User: The target is a bacterial thioredoxin domain-containing protein.

Target sequence: MAFPVLDQFRFHHVLAETPGTALVMFTSEGCGSCGHWKRVLTEYQARHPDLAIFEVDAGHDLALAREFHVFHLPALFLFHNGQFHASVQSEAHLERLRAAIAHALAQPAQEAP

Starting antibody Fv, with heavy (HC) and light (LC) chains each numbered sequentially: VH: EVQLQQSGAELVKAGASVKLSCPASGLTLSGHVMHWVKQRPEQGLEWIGRIDPYDRETKFDPKFQGKATITADTSSNTAYLQLSSLTSEDTAVYYCARQADTSMDYWGQGTTLTVSS VL: DIQMTQSSSSFSVSLGDRVTITCKATEDLSFFLAWYQQKPGSAPRLLISGVTTLQTGVPSRFSGSGSGKDYTLSITSLQTEDVATYYCQQNKKSPLTFGGGTKLEIK

The two are predicted to dock like this:
Amino acid sequence: MAFPVLDQFRFHHVLAETPGTALVMFTSEGCGSCGHWKRVLTEYQARHPDLAIFEVDAGHDLALAREFHVFHLPALFLFHNGQFHASVQSEAHLERLRAAIAHALAQPAQEAP
Amino acid sequence: EVQLQQSGAELVKAGASVKLSCPASGLTLSGHVMHWVKQRPEQGLEWIGRIDPYDRETKFDPKFQGKATITADTSSNTAYLQLSSLTSEDTAVYYCARQADTSMDYWGQGTTLTVSS
Amino acid sequence: DIQMTQSSSSFSVSLGDRVTITCKATEDLSFFLAWYQQKPGSAPRLLISGVTTLQTGVPSRFSGSGSGKDYTLSITSLQTEDVATYYCQQNKKSPLTFGGGTKLEIK
């Protein structure tokens, strides 16, 4: 299953218009763990259908990768009600991801990179 | 601990095919992109191609299209490289490597292939 | 295809030297650049990923830098075990490509 891909031209306005919580995953053609992450996120979204999930191709969209200071993949970022909220660090497991998202949302929004 | 314990040296006649194996331990193959890299004697590294275990998608350097086939068998936790229509230019060491993030962090010890006439 | 050029195929070095190895790409790599060390008879070893990220177990005398098309691997205070061939590699797009290698040789 594929998630909608955002490029530098659509990223900011699509996310600004996305209500609730959105997770953005930066990936690339050669990302070693991104296949496993996509499987985990597919199952996660089935259990949490209110979470919007988007991809950014970091190998194609260098400007976005640079803006978010992405230097390893995958990179995960949360947006909440159209605004950047947090960088997320998690193992690729359903409960670990749920806990990481819940923890991040309980904290004040981080400053956007 | 992660190990990629490649098959032993091969001596094969020109025109034949060979299938090199890369059994993995300490990792589950299906979760990791696997690469094959060629190194001819006293020469640099050449990327052959890779397999993404998520969708079994392969990609190759155009130089190896039609020469190389990359497969993986999740039941044996093994990646394979098959080379066809062997010539002396195929004499080399062949490495398998796991990709982490964007880079190849674990490498097998290499399999030496010698193609004889 | 992205071509990777390492301008020197070899350096003569002395123990304790500061060594700088350069790598040039034909297009902007962003963070999609890695450095590998290879000793004779052995597989390559990943030293640095993402231009600057030192891998676990790699001595801190190694560092990476660069941006755009130009990248550098530095070794401060060269040790005997650092005598090897060093390769840069782009992993931005297929086909993945390596530089030609830079071999360090003791004077």
């Amino acid at each position: 299953m594929a998630f909608p891909v955002l490029d530098q031209f659509r990223f900011h306005h699509v996310l600004a218009e996305t209500p609730g919580t959105a997770l953005v995953m930066f990936t690339s053609e050669g990302c070693g763990s991104c296949g496993h992450w996509k499987r985990v996120l597919t199952e996660y979204q089935a259990r949490h259908p209110d979470l919007a999930i988007f991809e950014v191709d970091a190998g194609h969209d260098l400007a976005l990768a640079r803006e978010f200071h992405v230097f390893h993949l995958p990179a995960l970022f949360l947006f909440h009600n159209g605004q950047f909220h947090a960088s997320v660090q998690s193992e690729a497991h359903l409960e670990r991801l749920r806990a990481a998202i819940a923890h991040a949302l309980a904290q004040p929004a981080q400053e956007a990179p | 601990e992660v190990q990629l314990q490649q098959s032993g040296a091969e001596l094969v006649k020109a025109g034949a095919s060979v299938k090199l194996s890369c059994p993995a331990s300490g990792l589950t193959l299906s979760g990791h992109v696997m690469h094959w890299v060629k190194q001819r004697p006293e020469q640099g590294l050449e990327w052959i191609g890779r397999i993404d275990p998520y969708d079994r998608e392969t990609k190759f350097d155009p130089k190896f299209q039609g020469k190389a086939t990359i497969t993986a068998d999740t039941s044996s936790n093994t990646a394979y490289l098959q080379l066809s229509s062997l010539t002396s230019e195929d004499t080399a060491v062949y490495y398998c490597a796991r990709q982490a993030d964007t880079s190849m962090d674990y490498w097998g010890q290499g399999t030496t292939l010698t193609v004889s006439s | 295809d992205i071509q990777m050029t390492q301008s020197s195929s070899s350096f003569s070095v002395s123990l304790g030297d500061r060594v700088t190895i350069t790598c040039k790409a034909t297009e902007d790599l962003s963070f999609f650049l890695a450095w590998y060390q290879q000793k004779p008879g052995s597989a390559p070893r990943l030293l640095i990923s993402g231009v600057t990220t030192l891998q676990t177990g790699v001595p801190s005398r190694f560092s990476g830098s660069g941006s755009g098309k130009d990248y550098t691997l530095s070794i401060t205070s060269l040790q005997t075990e650092d005598v090897a061939t060093y390769y840069c590699q782009q992993n931005k797009k297929s086909p993945l490509t390596f530089g030609g290698g830079t071999k360090l040789e003791i004077k």

All structures and effects discussed here come from a prediction model, and real binding may differ.

The first trial is LC D28F, in CDR-L1. What does it do?

Advisor: It is expected to hurt a great deal. LC D28 lies against target L62 and forms a salt bridge with target R66, both in a helix. Phenylalanine could suit a leucine neighbour, but it is much bulkier and has no charge to offer the arginine. The variant cannot be placed on the target reliably, so lost charge and added bulk are both possible causes.

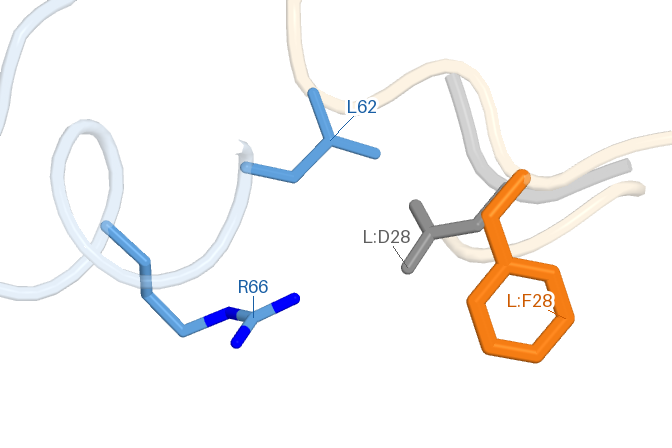
LC D28F near target L62 and R66, with the old side chain in gray, the new one in orange and target residues in blue. Each close-up shows one of several predicted models, with close polar atoms joined by dashes; the text counts only contacts that most of the models share.

User: What about HC D101K, in CDR-H3?

Advisor: This replacement is expected to hurt badly. HC D101 bridges two target loops: it makes a backbone-to-backbone hydrogen bond with G32, rests against H72 and hydrogen bonds to the backbone of L73. With lysine, the model finds no dependable binding mode. A short carboxylate can accept a hydrogen bond from a backbone NH, which a long, positive side chain cannot, and that may be what this spot requires.

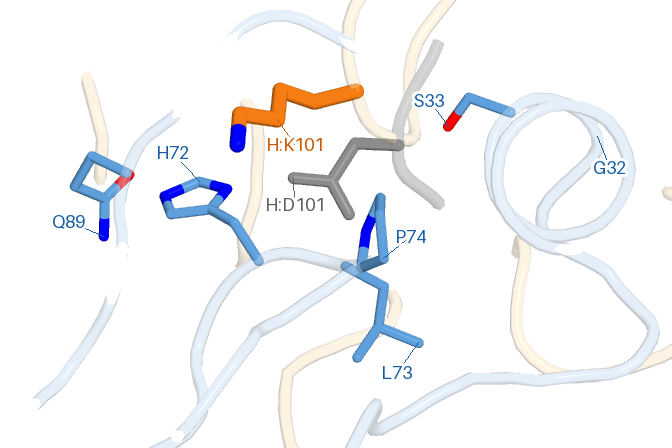
HC D101K with target G32, S33, H72, L73, P74 and Q89.

User: How does LC F31M, in CDR-L1, fare?

Advisor: It is expected to hurt severely. The ring of LC F31 sits against target V70, F71 and L73, a hydrophobic stretch of loop. Methionine is also hydrophobic, yet the arrangement of the complex becomes uncertain. The patch probably favors the particular shape of a flat, rigid phenyl ring.

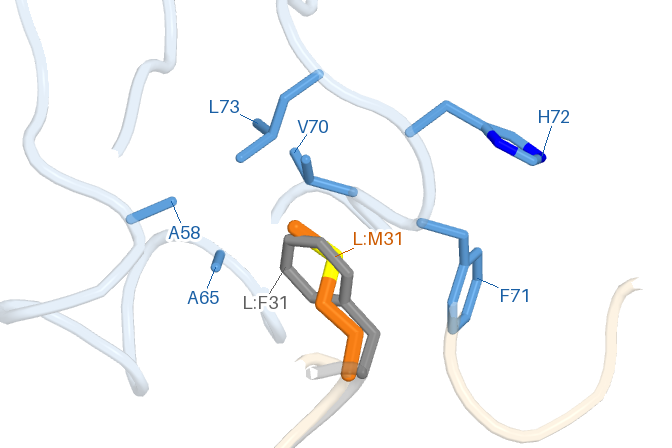
LC F31M with target A58, A65, V70, F71, H72 and L73.

User: The next trial pairs HC T102K, in CDR-H3, with LC G50T, in CDR-L2. What happens?

Advisor: Together they are expected to hurt considerably. HC T102 leans on target L73, while LC G50 only grazes target F71, and the variant has no trustworthy placement. Lysine brings a charge next to a hydrophobic residue, and threonine adds a branched side chain where there was none. Either could be responsible.

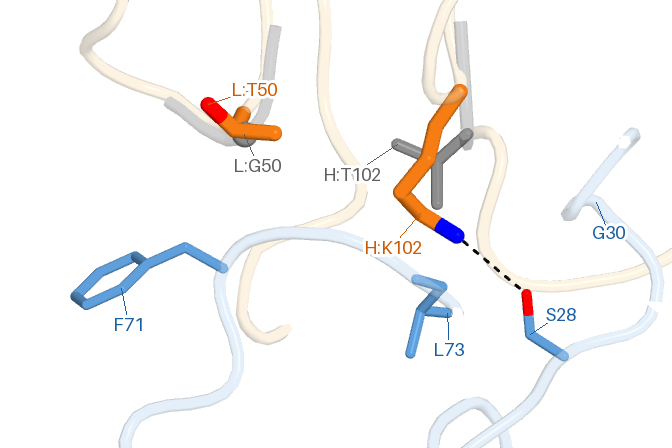
HC T102K and LC G50T with target S28, G30, F71 and L73.

User: And HC Q99N, in CDR-H3?

Advisor: That is expected to help a great deal. HC Q99 touches target G32 and hydrogen bonds to the backbone of target G30. Asparagine keeps the G32 contact and, in this prediction, bonds to the G32 backbone instead. Next door, HC A100 gains backbone hydrogen bonds to target S33, although LC K92 loses touch with target L62.

Asparagine offers the same amide on a side chain one carbon shorter, which plausibly lets CDR-H3 settle closer to the target backbone. HC Q99N becomes part of the parent sequence.

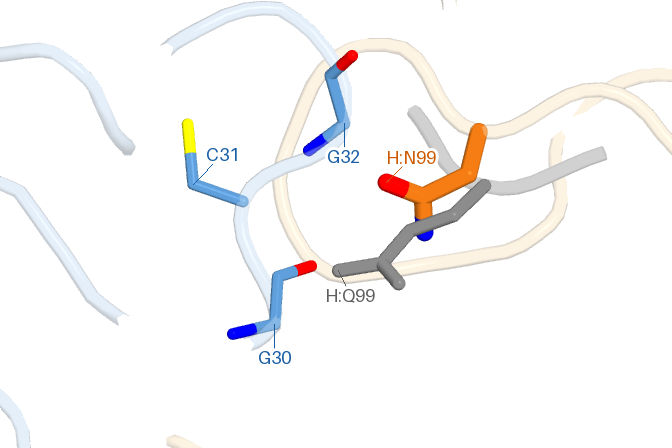
HC Q99N with target G30, C31 and G32.

User: What comes of HC G31R together with HC H32Y, both in CDR-H1?

Advisor: The pair is expected to help. HC G31 only skims target G32, S33 and H36, and HC H32 only skims target G32 and S33. After the replacements, HC R31 rests on target H36 and HC Y32 on target S33. Elsewhere, HC Y54 gains contact with target G35, while HC D52 loses a salt bridge with target R39.

The larger side chains seem to fill space along this target helix, though the trial cannot divide the credit between them. Both join the parent sequence.

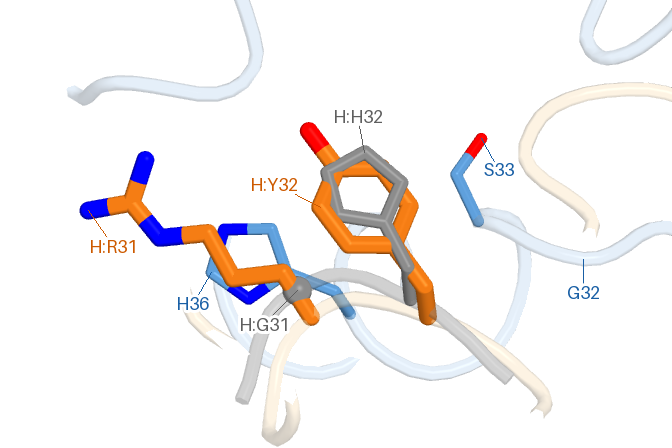
HC G31R and HC H32Y with target G32, S33 and H36.

User: Back in CDR-H3, what does HC D101L do?

Advisor: It is expected to hurt heavily. In the parent sequence, HC D101 touches target H72 and L73 and hydrogen bonds to the backbones of target G32 and L73. Leucine has a similar branched shape, but its side chain cannot hydrogen bond, and no reliable complex emerges. Taken with the lysine result, this suggests that the position depends on aspartate's polar chemistry.

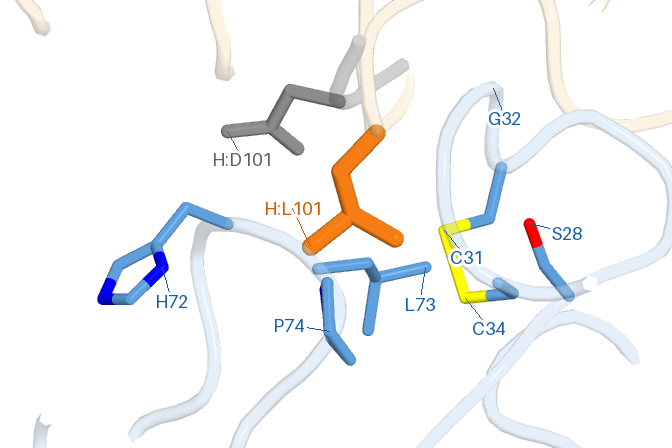
HC D101L laid onto the parent's pose, with target S28, C31, G32, C34, H72, L73 and P74.

User: And if HC D101L comes with HC T102S?

Advisor: The combination is also expected to hurt greatly. It removes the aspartate that links the two target loops and trims a methyl group from HC T102, which lies against target L73. The binder's position is again uncertain. HC D101L does comparable harm alone, so all we learn about serine is that it does not rescue the leucine.

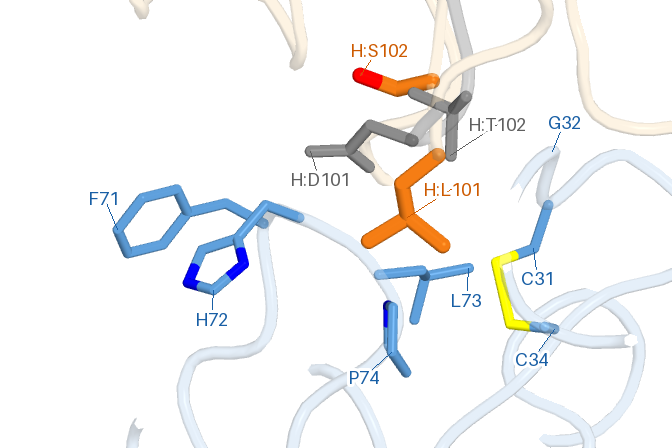
HC D101L and HC T102S laid onto the parent's pose, with target C31, G32, C34, F71, H72, L73 and P74.

User: What is the outcome for LC F31N?

Advisor: Expect this one to hurt a lot. LC F31 now covers target A58, V70, F71 and L73, whereas asparagine reaches only F71. HC D101 also loses its packing against target L73, and HC Y54 its contact with target G35.

Some contacts appear: HC D52 pairs with target R39, HC D101 hydrogen bonds to target H72, and LC T53 meets that same histidine. They apparently cannot make up for putting a small polar group on a hydrophobic patch.

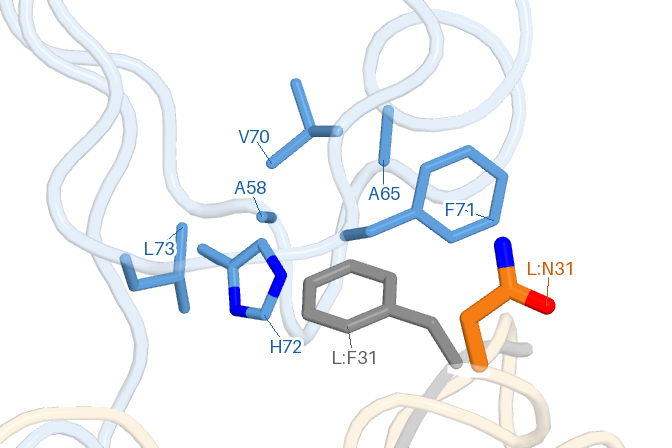
LC F31N with target A58, A65, V70, F71, H72 and L73.

User: How about HC R31T, in CDR-H1?

Advisor: It is expected to make little difference. Threonine rests against target H36 just as arginine does, so this contact seems to need neither a long side chain nor a positive charge. The parent sequence keeps HC R31.

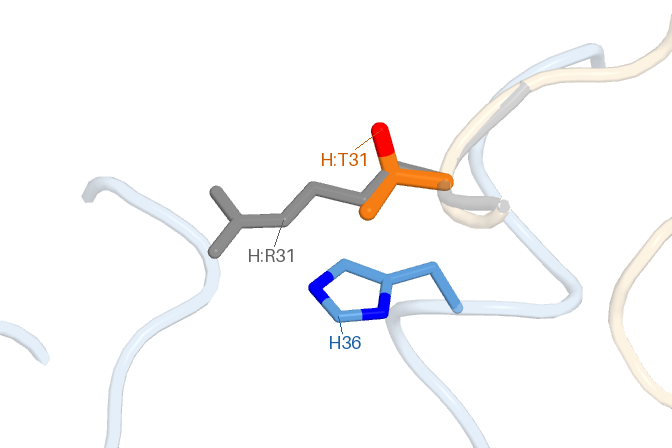
HC R31T with target H36.

User: What does LC F31Y do?

Advisor: It is expected to hurt. Tyrosine keeps phenylalanine's contacts with target F71 and L73 but loses those with A58 and V70. Its hydroxyl probably stops the ring from seating as fully in the patch. The harm is smaller than for methionine or asparagine, consistent with a site that favors an aromatic ring, ideally one without a polar tip.

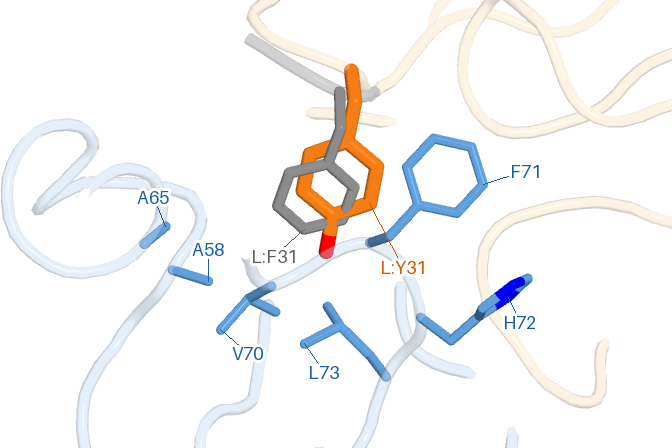
LC F31Y with target A58, A65, V70, F71, H72 and L73.

User: And HC N99F, in CDR-H3?

Advisor: That replacement is expected to hurt substantially. In the current parent's prediction, HC N99 touches target G32 and hydrogen bonds to the backbone of target G30. Phenylalanine touches both glycines but cannot make that bond. HC A100 loses its backbone-to-backbone bond with target S33, HC Y32 loses contact with S33 too, and HC Y54 comes away from target G35, although the HC D52 salt bridge with target R39 returns.

The ring likely holds the heavy chain off this part of the target. A short polar side chain suits the position best of those tried.

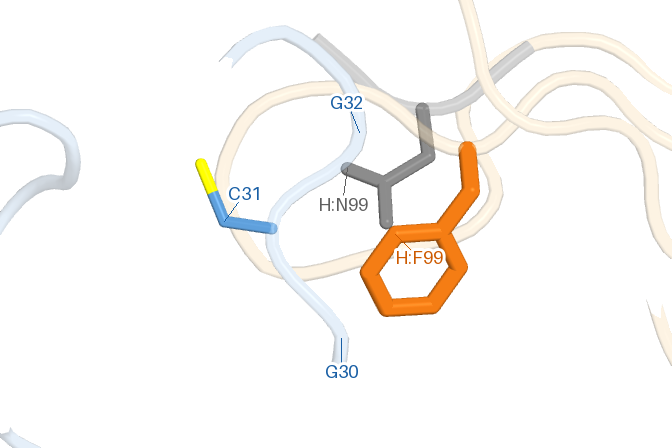
HC N99F with target G30, C31 and G32.

User: What happens with LC T53L, in CDR-L2?

Advisor: No real change is expected. Threonine only brushes target F71, and leucine makes fuller contact with it. Meanwhile, HC D52 gains the salt bridge with target R39 and HC Y54 loses target G35. The added hydrophobic contact may be too peripheral to matter, and the parent sequence stays as it is.

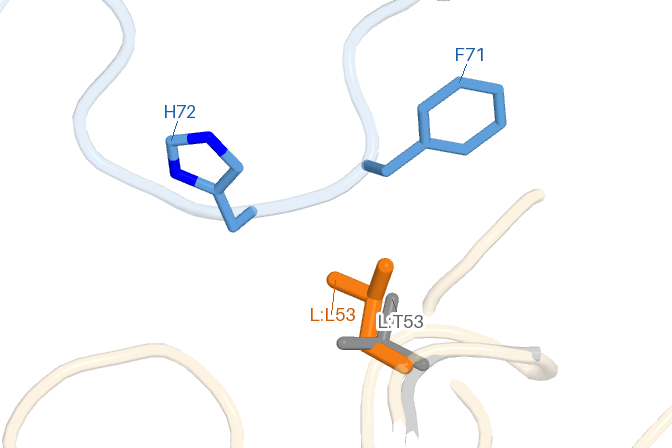
LC T53L with target F71 and H72.

User: What about HC A100S, in CDR-H3, combined with LC T53W?

Advisor: The pair is expected to be roughly neutral. HC S100 keeps the hydrogen bonds that alanine makes to target S33. LC W53 lies against target H72, where threonine only brushed F71, and HC Y54 loses its contact with target G35. Even a large ring at this LC position brings no evident gain in this pairing, and neither replacement is kept.

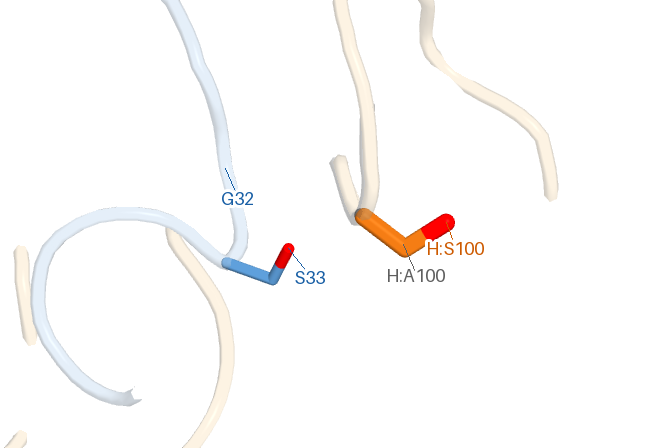
HC A100S with target G32 and S33.

User: And HC A100S alone?

Advisor: It is expected neither to help nor to hurt. The bonds to target S33 come from the binder's backbone, so either small side chain can support them. This also suggests that LC T53W is close to neutral in the previous trial. HC A100 remains in the parent sequence.

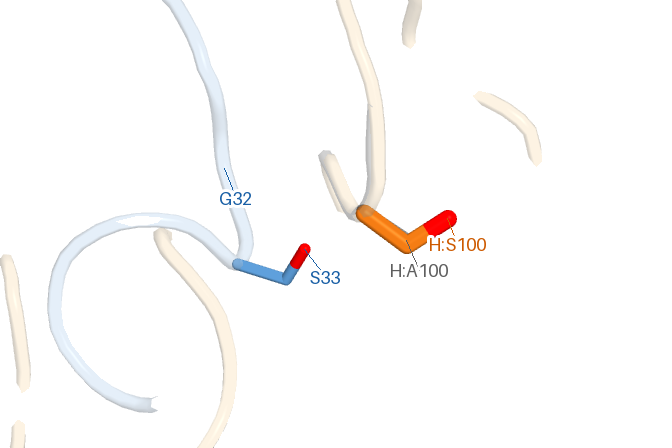
HC A100S alone, with target G32 and S33.

User: How does LC L29I, in CDR-L1, turn out?

Advisor: It is expected to help. Neither leucine nor isoleucine makes lasting contact with the target here. The differences lie elsewhere: LC N91, in CDR-L3, now touches target G30 and hydrogen bonds to its backbone, while LC D28 loses contact with target L62 and HC Y54 with target G35.

Isoleucine branches closer to the backbone and may adjust how the light chain loops sit, but the contacts do not establish a mechanism. The parent sequence takes on LC L29I.

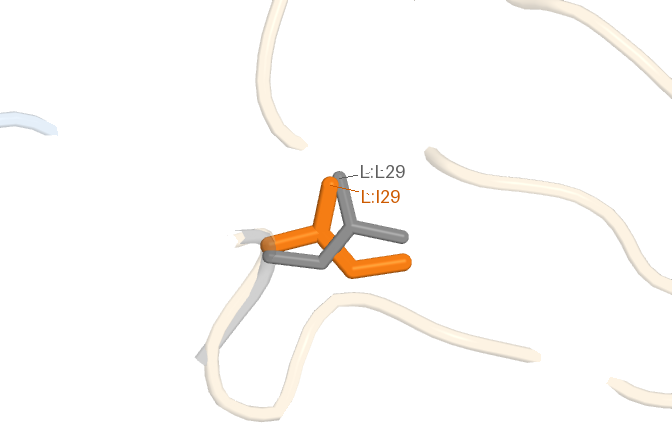
LC L29I, with no target residue close enough to be drawn.

User: Which design comes out best overall?

Advisor: The one carrying HC G31R, HC H32Y, HC Q99N and LC L29I. Its interface is modelled with confidence, and together the replacements are expected to help greatly relative to the start.

Final sequence: VH: EVQLQQSGAELVKAGASVKLSCPASGLTLSRYVMHWVKQRPEQGLEWIGRIDPYDRETKFDPKFQGKATITADTSSNTAYLQLSSLTSEDTAVYYCARNADTSMDYWGQGTTLTVSS VL: DIQMTQSSSSFSVSLGDRVTITCKATEDISFFLAWYQQKPGSAPRLLISGVTTLQTGVPSRFSGSGSGKDYTLSITSLQTEDVATYYCQQNKKSPLTFGGGTKLEIK

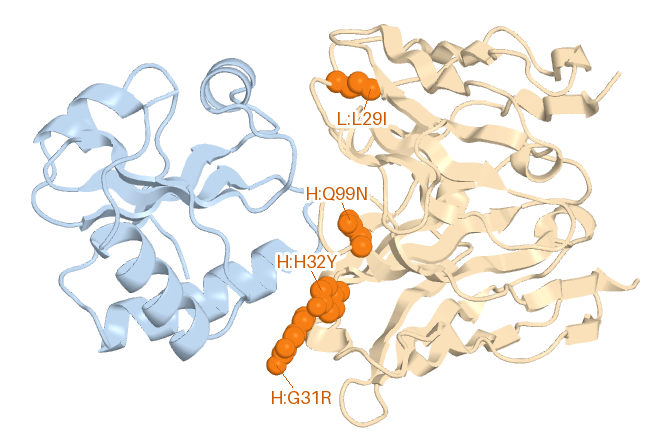
The whole final complex, with the target in pale blue, the binder in pale orange and side chains that differ from the start as orange spheres.

User: What does this target want from a binder?

Advisor: The predictions favor a close polar fit against target G30 to S33, where glycines leave the backbone accessible. That means a short amide at HC 99, a small residue at HC 100, and aspartate at HC 101, which also reaches the backbone of target L73. LC N91 adds a hydrogen bond to target G30.

They also favor hydrophobic cover for target A58, V70, F71 and L73, with phenylalanine the best of the residues tried at LC 31. LC F32 and HC T102 share the contact with L73. Along the target helix, tyrosine at HC 32 with arginine or threonine at HC 31 meets S33 and H36. Isoleucine is preferred to leucine at LC 29, apparently through an indirect effect. In the final model, HC K59 and LC S94 also engage target E29, though neither is varied here.

The predictions argue against a bulky ring at HC 99, lysine or leucine at HC 101, a flexible or polar substitute for LC F31, and the pairing of HC T102K with LC G50T. They also disfavor phenylalanine at LC 28, even though the aspartate's salt bridge is not among the final contacts. Larger hydrophobic residues at LC 53 add contact with no expected benefit.